The binder covers a largely helical surface of a DUF2059 domain-containing protein from Vibrio, where aromatic and aliphatic side chains lie among scattered charges. The starting design has 70 residues and meets this surface with two helices.

Target sequence: MKRILMIIGLVLFSNSSLAGEREALELQVAELMGVSKLVDDIVSTSKSEIVRLNPWLAQASKEASLEPFLRFSKQKYFSAYIDAYSVYTDDELRKLLDFYRSDMGRWYLEKGIEYNEDVVERFTEVSASINDEFLEYLNKFQEAP

Starting design: MKKLKKLIKEHFKEEDKITKDFFKAAAASGGPDSASLYIQYLHDMSKNEFDFSKKVLKVLDEEEKEEKKK

In silico complex, binder last:
Amino acid sequence: MKRILMIIGLVLFSNSSLAGEREALELQVAELMGVSKLVDDIVSTSKSEIVRLNPWLAQASKEASLEPFLRFSKQKYFSAYIDAYSVYTDDELRKLLDFYRSDMGRWYLEKGIEYNEDVVERFTEVSASINDEFLEYLNKFQEAP
Amino acid sequence: MKKLKKLIKEHFKEEDKITKDFFKAAAASGGPDSASLYIQYLHDMSKNEFDFSKKVLKVLDEEEKEEKKK
């Protein structure tokens, strides 16, 4: 028992130290690339669709029951996107960090954020417009002799 | 430096193509598929971003080799 606990402790410390350094590099790149926001957008869009298809979930207390599933989904999506960086060496991740933290890299990332925000806004407007036109069409159809 | 600016220009051009294709698909669907189309758009944009990172690393490696020749 005591010897087994000591061995487990040593393995955990060693693995945690190595995984911590590599994991920190991946998380820093992911933060700069906006992976967390991307995952939030995917899960938020999925939640809205789930509620739309299941109107009984629209009540706030019942909508809150989705939270464990949403957290699980965020973790799964985040892990999948982070896993894409597994093809890079530590040195390559450091080179990417240096680039994205440079003036040119920051400019590039800022422009990407601005572009994505514009697309989301325009998509929301297009979707609302299509829904309004469909409702108008249904009203005219119902009013037609 | 010039190579990196070219990569950034090409990257935004590809983003414009992905975005135009998304809006065309969303308009054609009429709304019911819009959530799944938007999620696919996010995946396509993420893939394009990952491809950009690969190209950046390639350019940085080429610049390092050119500096060693000088």
């Amino acid at each position: 028992m005591k010897r087994i606990l000591m061995i487990i402790g040593l393995v955990l410390f060693s693995n945690s130290s190595l995984a911590g350094e590599r994991e920190a590099l991946e998380l820093q790149v992911a933060e700069l690339m906006g992976v967390s926001k991307l995952v939030d957008d995917i899960v938020s869009t999925s939640k809205s669709e789930i509620v739309r298809l299941n109107p009984w979930l629209a009540q706030a207390s019942k909508e809150a029951s989705l939270e464990p599933f949403l957290r699980f989904s965020k973790q799964k999506y985040f892990s999948a996107y982070i896993d894409a960086y597994s093809v890079y060496t530590d040195d390559e991740l450091r080179k990417l960090l240096d680039f994205y933290r440079s003036d040119m890299g920051r400019w590039y990332l800022e422009k990407g954020i601005e572009y994505n925000e514009d697309v989301v806004e325009r998509f929301t407007e297009v979707s609302a417009s299509i829904n309004d036109e469909f409702l108008e069409y249904l009203n005219k159809f119902q009013e037609a002799p | 430096m010039k190579k990196l600016k070219k990569l950034i220009k090409e990257h935004f051009k590809e983003e414009d193509k992905i975005t135009k294709d998304f809006f065309k698909a969303a308009a054609a669907s009429g709304g019911p598929d819009s959530a799944s189309l938007y999620i696919q758009y996010l995946h396509d944009m993420s893939k394009n971003e990952f491809d950009f990172s690969k190209k950046v690393l390639k350019v940085l490696d080429e610049e390092e080799k050119e500096e060693k020749k000088k």

All structures here are generated by a model, and the effects on binding are predicted from them, not measured. Each round mutates the working design, the best binder so far, and is compared with it. Mutations always refer to the binder.

Round 1 tries I8A in the first helix, where Ile8 rests against the target's Met104 and Tyr108. The variant is predicted to bind more weakly and is dropped. Alanine touches the target's Trp107 but neither former partner, suggesting that a methyl group is too short to fill this hydrophobic site.

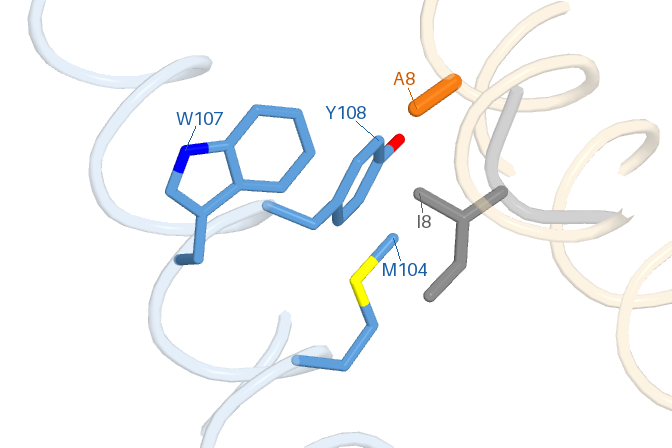
I8A beside the target's Met104, Trp107 and Tyr108, with the old side chain gray, the new one orange and target residues blue. Dashes in these pictures mark polar contacts in a single prediction; the text counts only contacts that most of the models share.

Round 2 combines F12V/E49Y. Phe12 lies against the target's Trp107 and Tyr108, while Glu49, in the second helix, touches target Met33 and hydrogen-bonds to Tyr108. Predicted binding is about the same, and neither mutation is kept. Valine makes no steady target contact, and tyrosine keeps both partners without the hydrogen bond. A loss at one site could be masking a gain at the other.

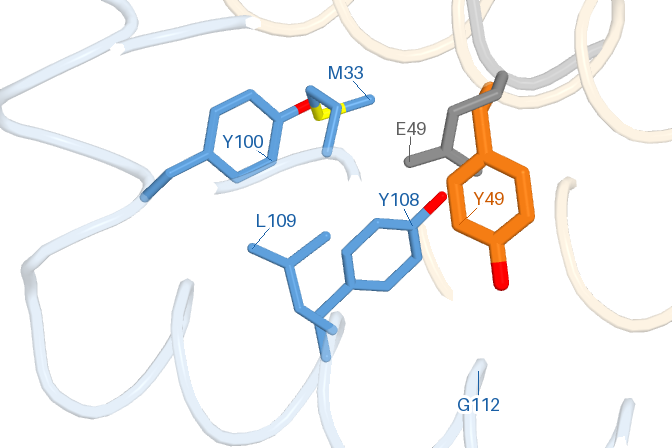
E49Y with the target's Met33, Tyr100, Tyr108, Leu109 and Gly112.

Round 3 introduces P32A/V56P. Pro32, in the loop between the helices, grazes the target's Glu49 and Arg52, and Val56 sits against target Phe99. The pair is predicted to be severely damaging and is discarded. No reliable bound arrangement emerges. Proline lacks the backbone hydrogen that a helix needs, making V56P the likelier cause, though it is not tested alone.

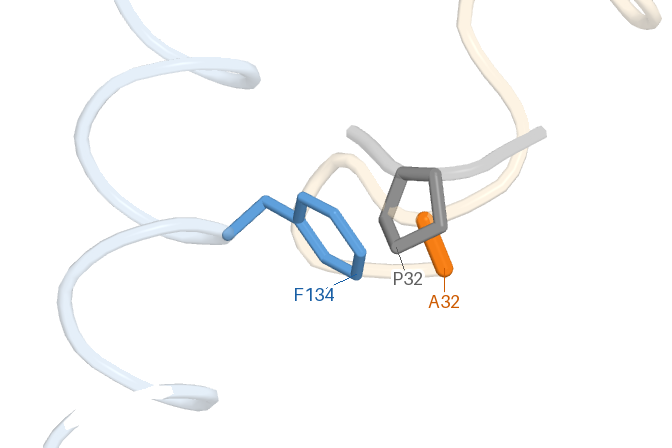
P32A with the target's Phe134.

Round 4 applies F23Q/A26G to the first helix. Phe23 contacts the target's Val119, Arg122, Phe123 and Val126, while Ala26 just reaches target Ile130. This variant comes out behind in the prediction and is set aside. Neither new residue holds a steady target contact. Losing the broad aromatic face probably matters, and glycine may also loosen the helix.

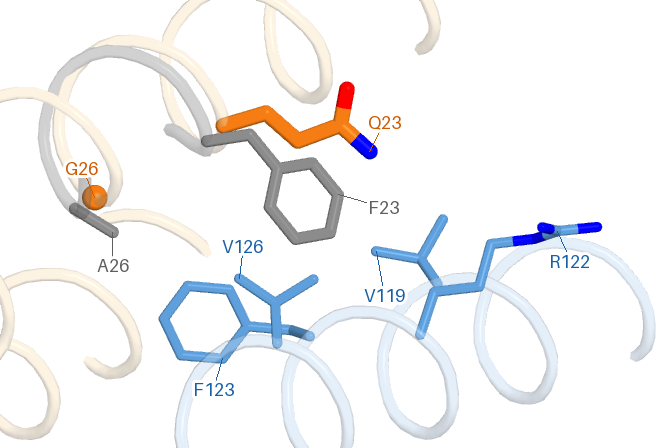
F23Q/A26G with the target's Val119, Arg122, Phe123 and Val126.

Round 5 makes M1Q at the binder's N-terminus, where methionine leans on the target's Met104. The mutation is predicted to be tolerated, with no clear gain, so Met1 stays. Glutamine only brushes Met104, which suggests that this terminal contact contributes little.

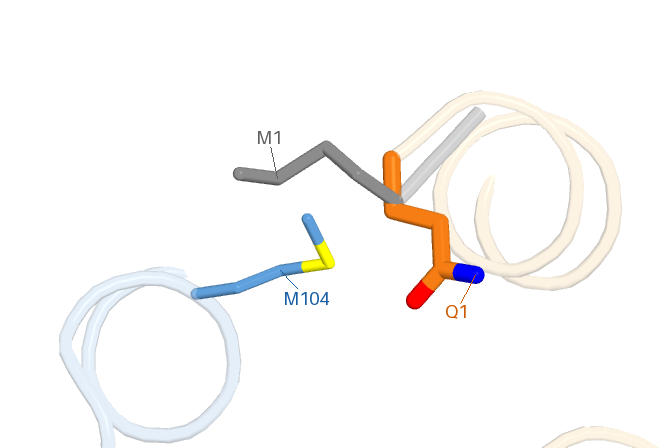
M1Q with the target's Met104.

Round 6 tests E15Q in the first helix, where glutamate has only a glancing contact with the target's Tyr115. Predicted binding is stronger, and Gln15 enters the working design. Glutamine packs more fully against the tyrosine. It has nearly the shape of glutamate, so the likely benefit is that a neutral amide is easier to bury beside a ring than a charged carboxylate.

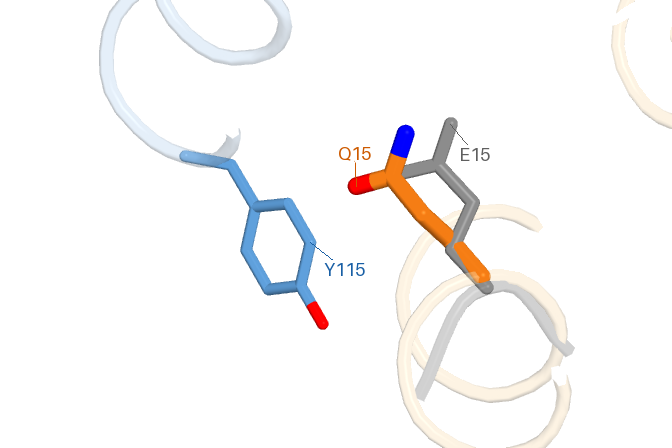
E15Q with the target's Tyr115.

Round 7 turns to M45Q in the second helix. In the current model, Met45 lightly touches the target's Asn116. The variant is predicted to bind more tightly, and the mutation is carried forward. Glutamine makes only a faint contact with target Tyr115, so the contacts do not explain the gain.

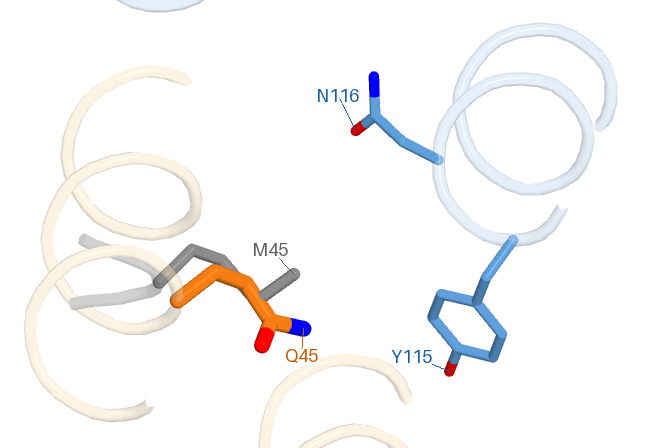
M45Q with the target's Tyr115 and Asn116.

Round 8 examines I39T, at a second-helix position that nestles against the target's Ile42 and Thr45. The prediction puts this variant behind, and Ile39 remains. Threonine barely reaches either partner. It is branched like isoleucine but smaller and more polar, and probably covers this patch less well.

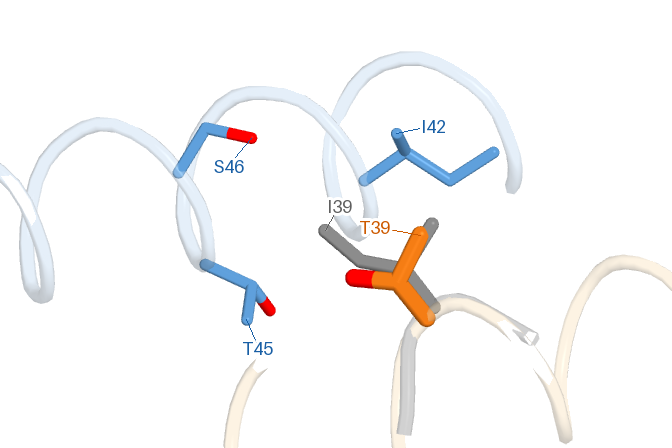
I39T with the target's Ile42, Thr45 and Ser46.

Round 9 pairs S53V/L60R in the second helix. Ser53 touches the target's Leu96 and hydrogen-bonds to its Tyr100, while Leu60 skims its Lys95 and Phe99. Predicted binding is far weaker, and both mutations are dropped. The model cannot place the binder with confidence. Valine cannot form the side-chain hydrogen bond, and arginine would bring a positive charge near Lys95, so either or both could be responsible.

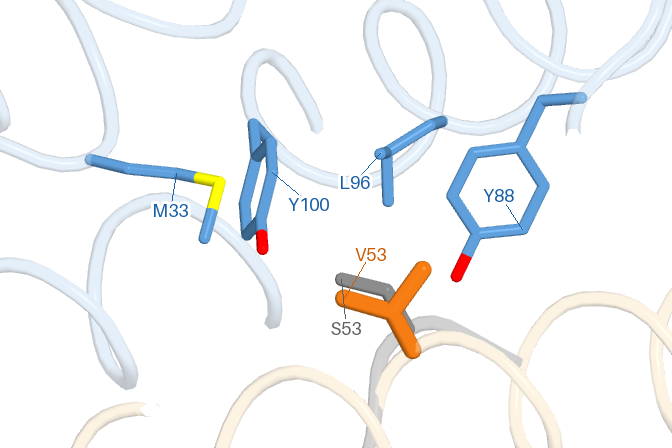
S53V with the target's Met33, Tyr88, Leu96 and Tyr100.

Round 10 tries A26L/S53N. Ala26 is at the fringe of the target's Phe123 and Ile130, and Ser53 has its contact with target Leu96 and its hydrogen bond to Tyr100. The pair comes out ahead in the prediction and joins the working design. Leucine packs against the target's Phe123 and Val126. Asparagine keeps serine's interactions and adds a hydrogen bond to target Tyr88, although that bond is not seen in later models. Fuller hydrophobic coverage and a well-placed amide are both plausible benefits, and their shares cannot be separated.

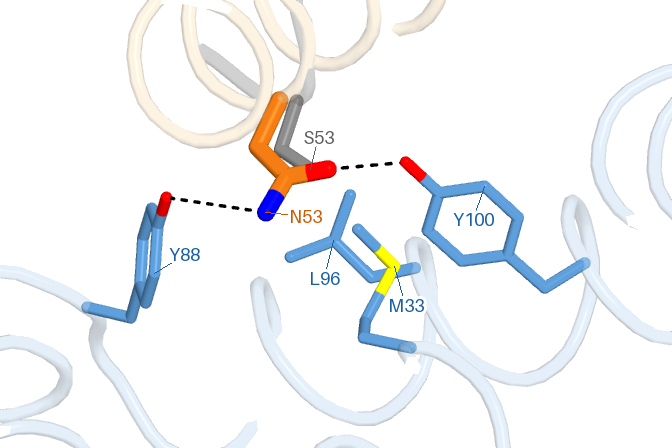
S53N with the target's Met33, Tyr88, Leu96 and Tyr100.

Round 11 changes two neighbors, E49K/F50M. Glu49 touches the target's Met33 and hydrogen-bonds to its Tyr108, while Phe50 lies against target Ala84, Val87 and Tyr88. Together the mutations are predicted to be advantageous, and both are kept. Lysine retains Met33 without the hydrogen bond, and methionine contacts Ala84, Tyr85 and Tyr88. A flexible chain may fit among these tyrosines better than a rigid ring, but neither mutation is isolated. As in round 2, the bond from position 49 appears dispensable.

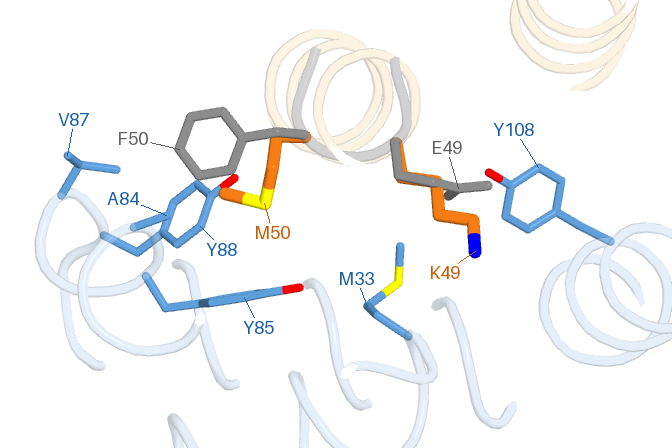
E49K/F50M with the target's Met33, Ala84, Tyr85, Val87, Tyr88 and Tyr108.

Round 12 introduces F52Y/N53Y. Phe52 sits among the target's Phe99, Tyr100 and Tyr108, and Asn53 touches target Leu96 while hydrogen-bonding to Tyr100. The variant is predicted to bind much more weakly and is discarded. With no dependable model of the complex, the cause is uncertain. A large ring may crowd the site that accommodates serine and asparagine, and the added hydroxyl at position 52 may also fit poorly.

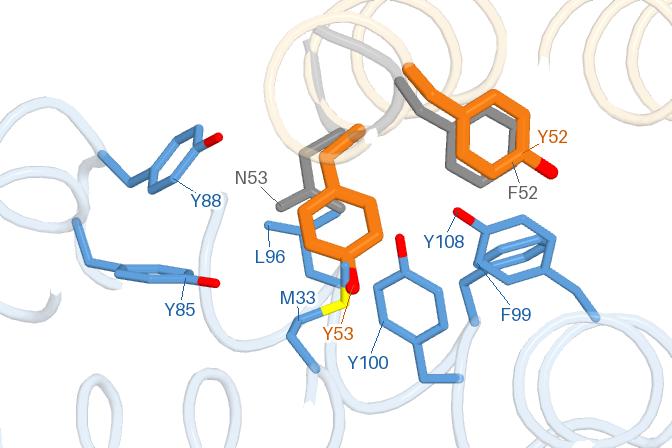
F52Y/N53Y laid onto the earlier design's pose, with the target's Met33, Tyr85, Tyr88, Leu96, Phe99, Tyr100 and Tyr108.

Round 13 tests F52M/L60Q. Phe52 has the same three aromatic partners, and Leu60 only grazes the target's Lys95. The prediction is essentially level, so the working design stands. Methionine keeps only target Tyr108, while glutamine hydrogen-bonds to the backbone of Lys95. The binder's Ile8 and Phe12 also shift their contacts. These changes may offset the lost aromatic packing.

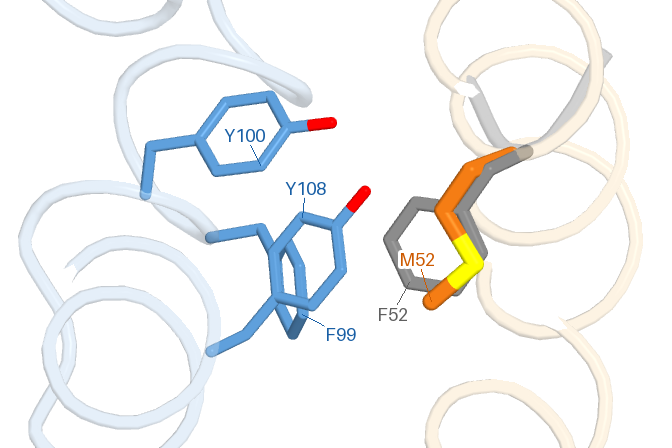
F52M with the target's Phe99, Tyr100 and Tyr108.

Round 14 makes Q15F, replacing the glutamine that rests on the target's Tyr115. Predicted binding hardly changes, and Gln15 is retained. Phenylalanine contacts both Tyr115 and target Val119, but the binder's Asp16 and Thr19 lose their hydrogen bonds to Tyr115. The extra hydrophobic contact seems to come at the expense of polar ones.

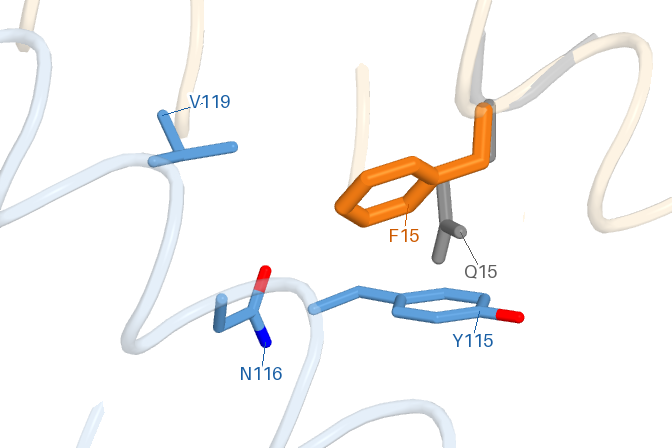
Q15F with the target's Tyr115, Asn116 and Val119.

Round 15 tries G30A in the connecting loop, where glycine just reaches the target's Ile130. The mutation is predicted to be neutral and is not adopted. Alanine has no steady target contact, consistent with a position at the margin of the interface.

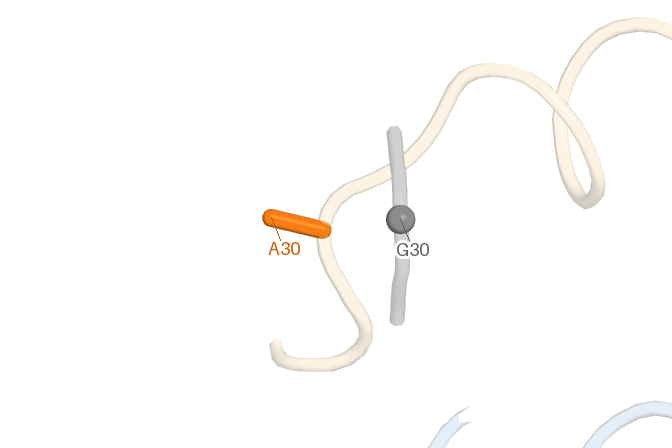
G30A, with no target residue close enough to be drawn.

Round 16 applies L42E/N53K. Leu42 packs against the target's Leu38, Asp41 and Ile42, while Asn53 touches target Leu96 and hydrogen-bonds to Tyr100. The pair falls far behind in the prediction and is dropped. Glutamate makes no steady target contact, and the binder's Ser34, Ala35 and Tyr38 each lose a partner. Lysine lies against target Tyr85, Tyr88 and Leu96 without the Tyr100 bond. A carboxylate is probably ill suited to a hydrophobic patch beside Asp41, though lysine may share the blame.

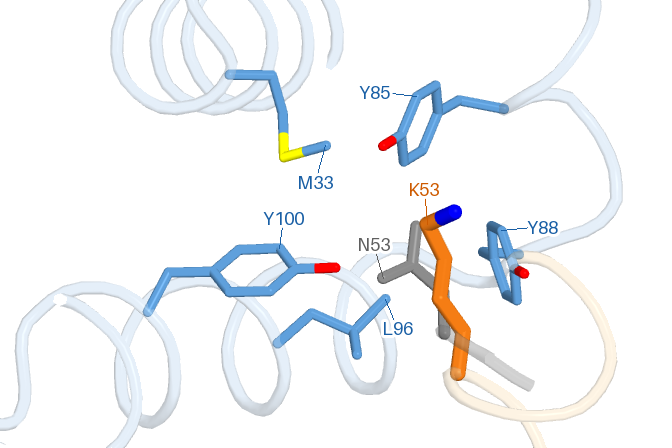
N53K with the target's Met33, Tyr85, Tyr88, Leu96 and Tyr100.

The best design overall is the one from round 11, carrying E15Q/A26L/M45Q/E49K/F50M/S53N. It is predicted to bind far more tightly than the starting design, and its interface is modelled with confidence.

Final design: MKKLKKLIKEHFKEQDKITKDFFKALAASGGPDSASLYIQYLHDQSKNKMDFNKKVLKVLDEEEKEEKKK

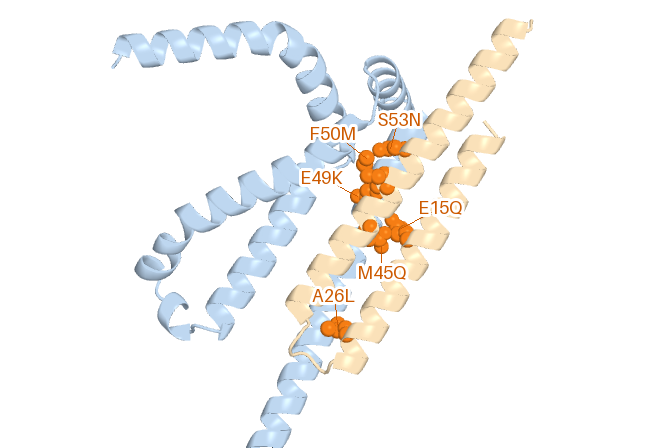
The whole final complex, with the target pale blue, the binder pale orange and the side chains that differ from the start as orange spheres.

The predictions favor substantial hydrophobic side chains along both binder helices. In the first, Ile8 covers the target's Met104 and Tyr108, while Phe23 and Leu26 cover the patch around its Phe123 and Val126. In the second, Ile39 and Leu42 meet the target's Ile42, Met50 fits against its Tyr85 and Tyr88, and Phe52 and Val56 meet its Phe99. Single mutations support position 8 and position 39 directly, while the rest depend on paired mutations or modelled contacts.

Neutral polar residues are favored near the target's tyrosines. Binder Gln15 lies on Tyr115 and leaves the hydrogen bonds from Asp16 and Thr19 intact, and Gln45 is preferred to methionine for unclear reasons. Position 53 appears to want a small side chain that can hydrogen-bond to target Tyr100, since every variant with valine, tyrosine or lysine there is predicted to be much weaker, although each carries a second mutation. Binder position 49 accepts varied chemistry in the pairs tried, and the mutations at positions 1 and 30 make little difference. The predictions argue against shrinking the side chains at positions 8 and 39 and, less directly, against a polar residue at 23, a negative charge at 42 or a proline within the second helix.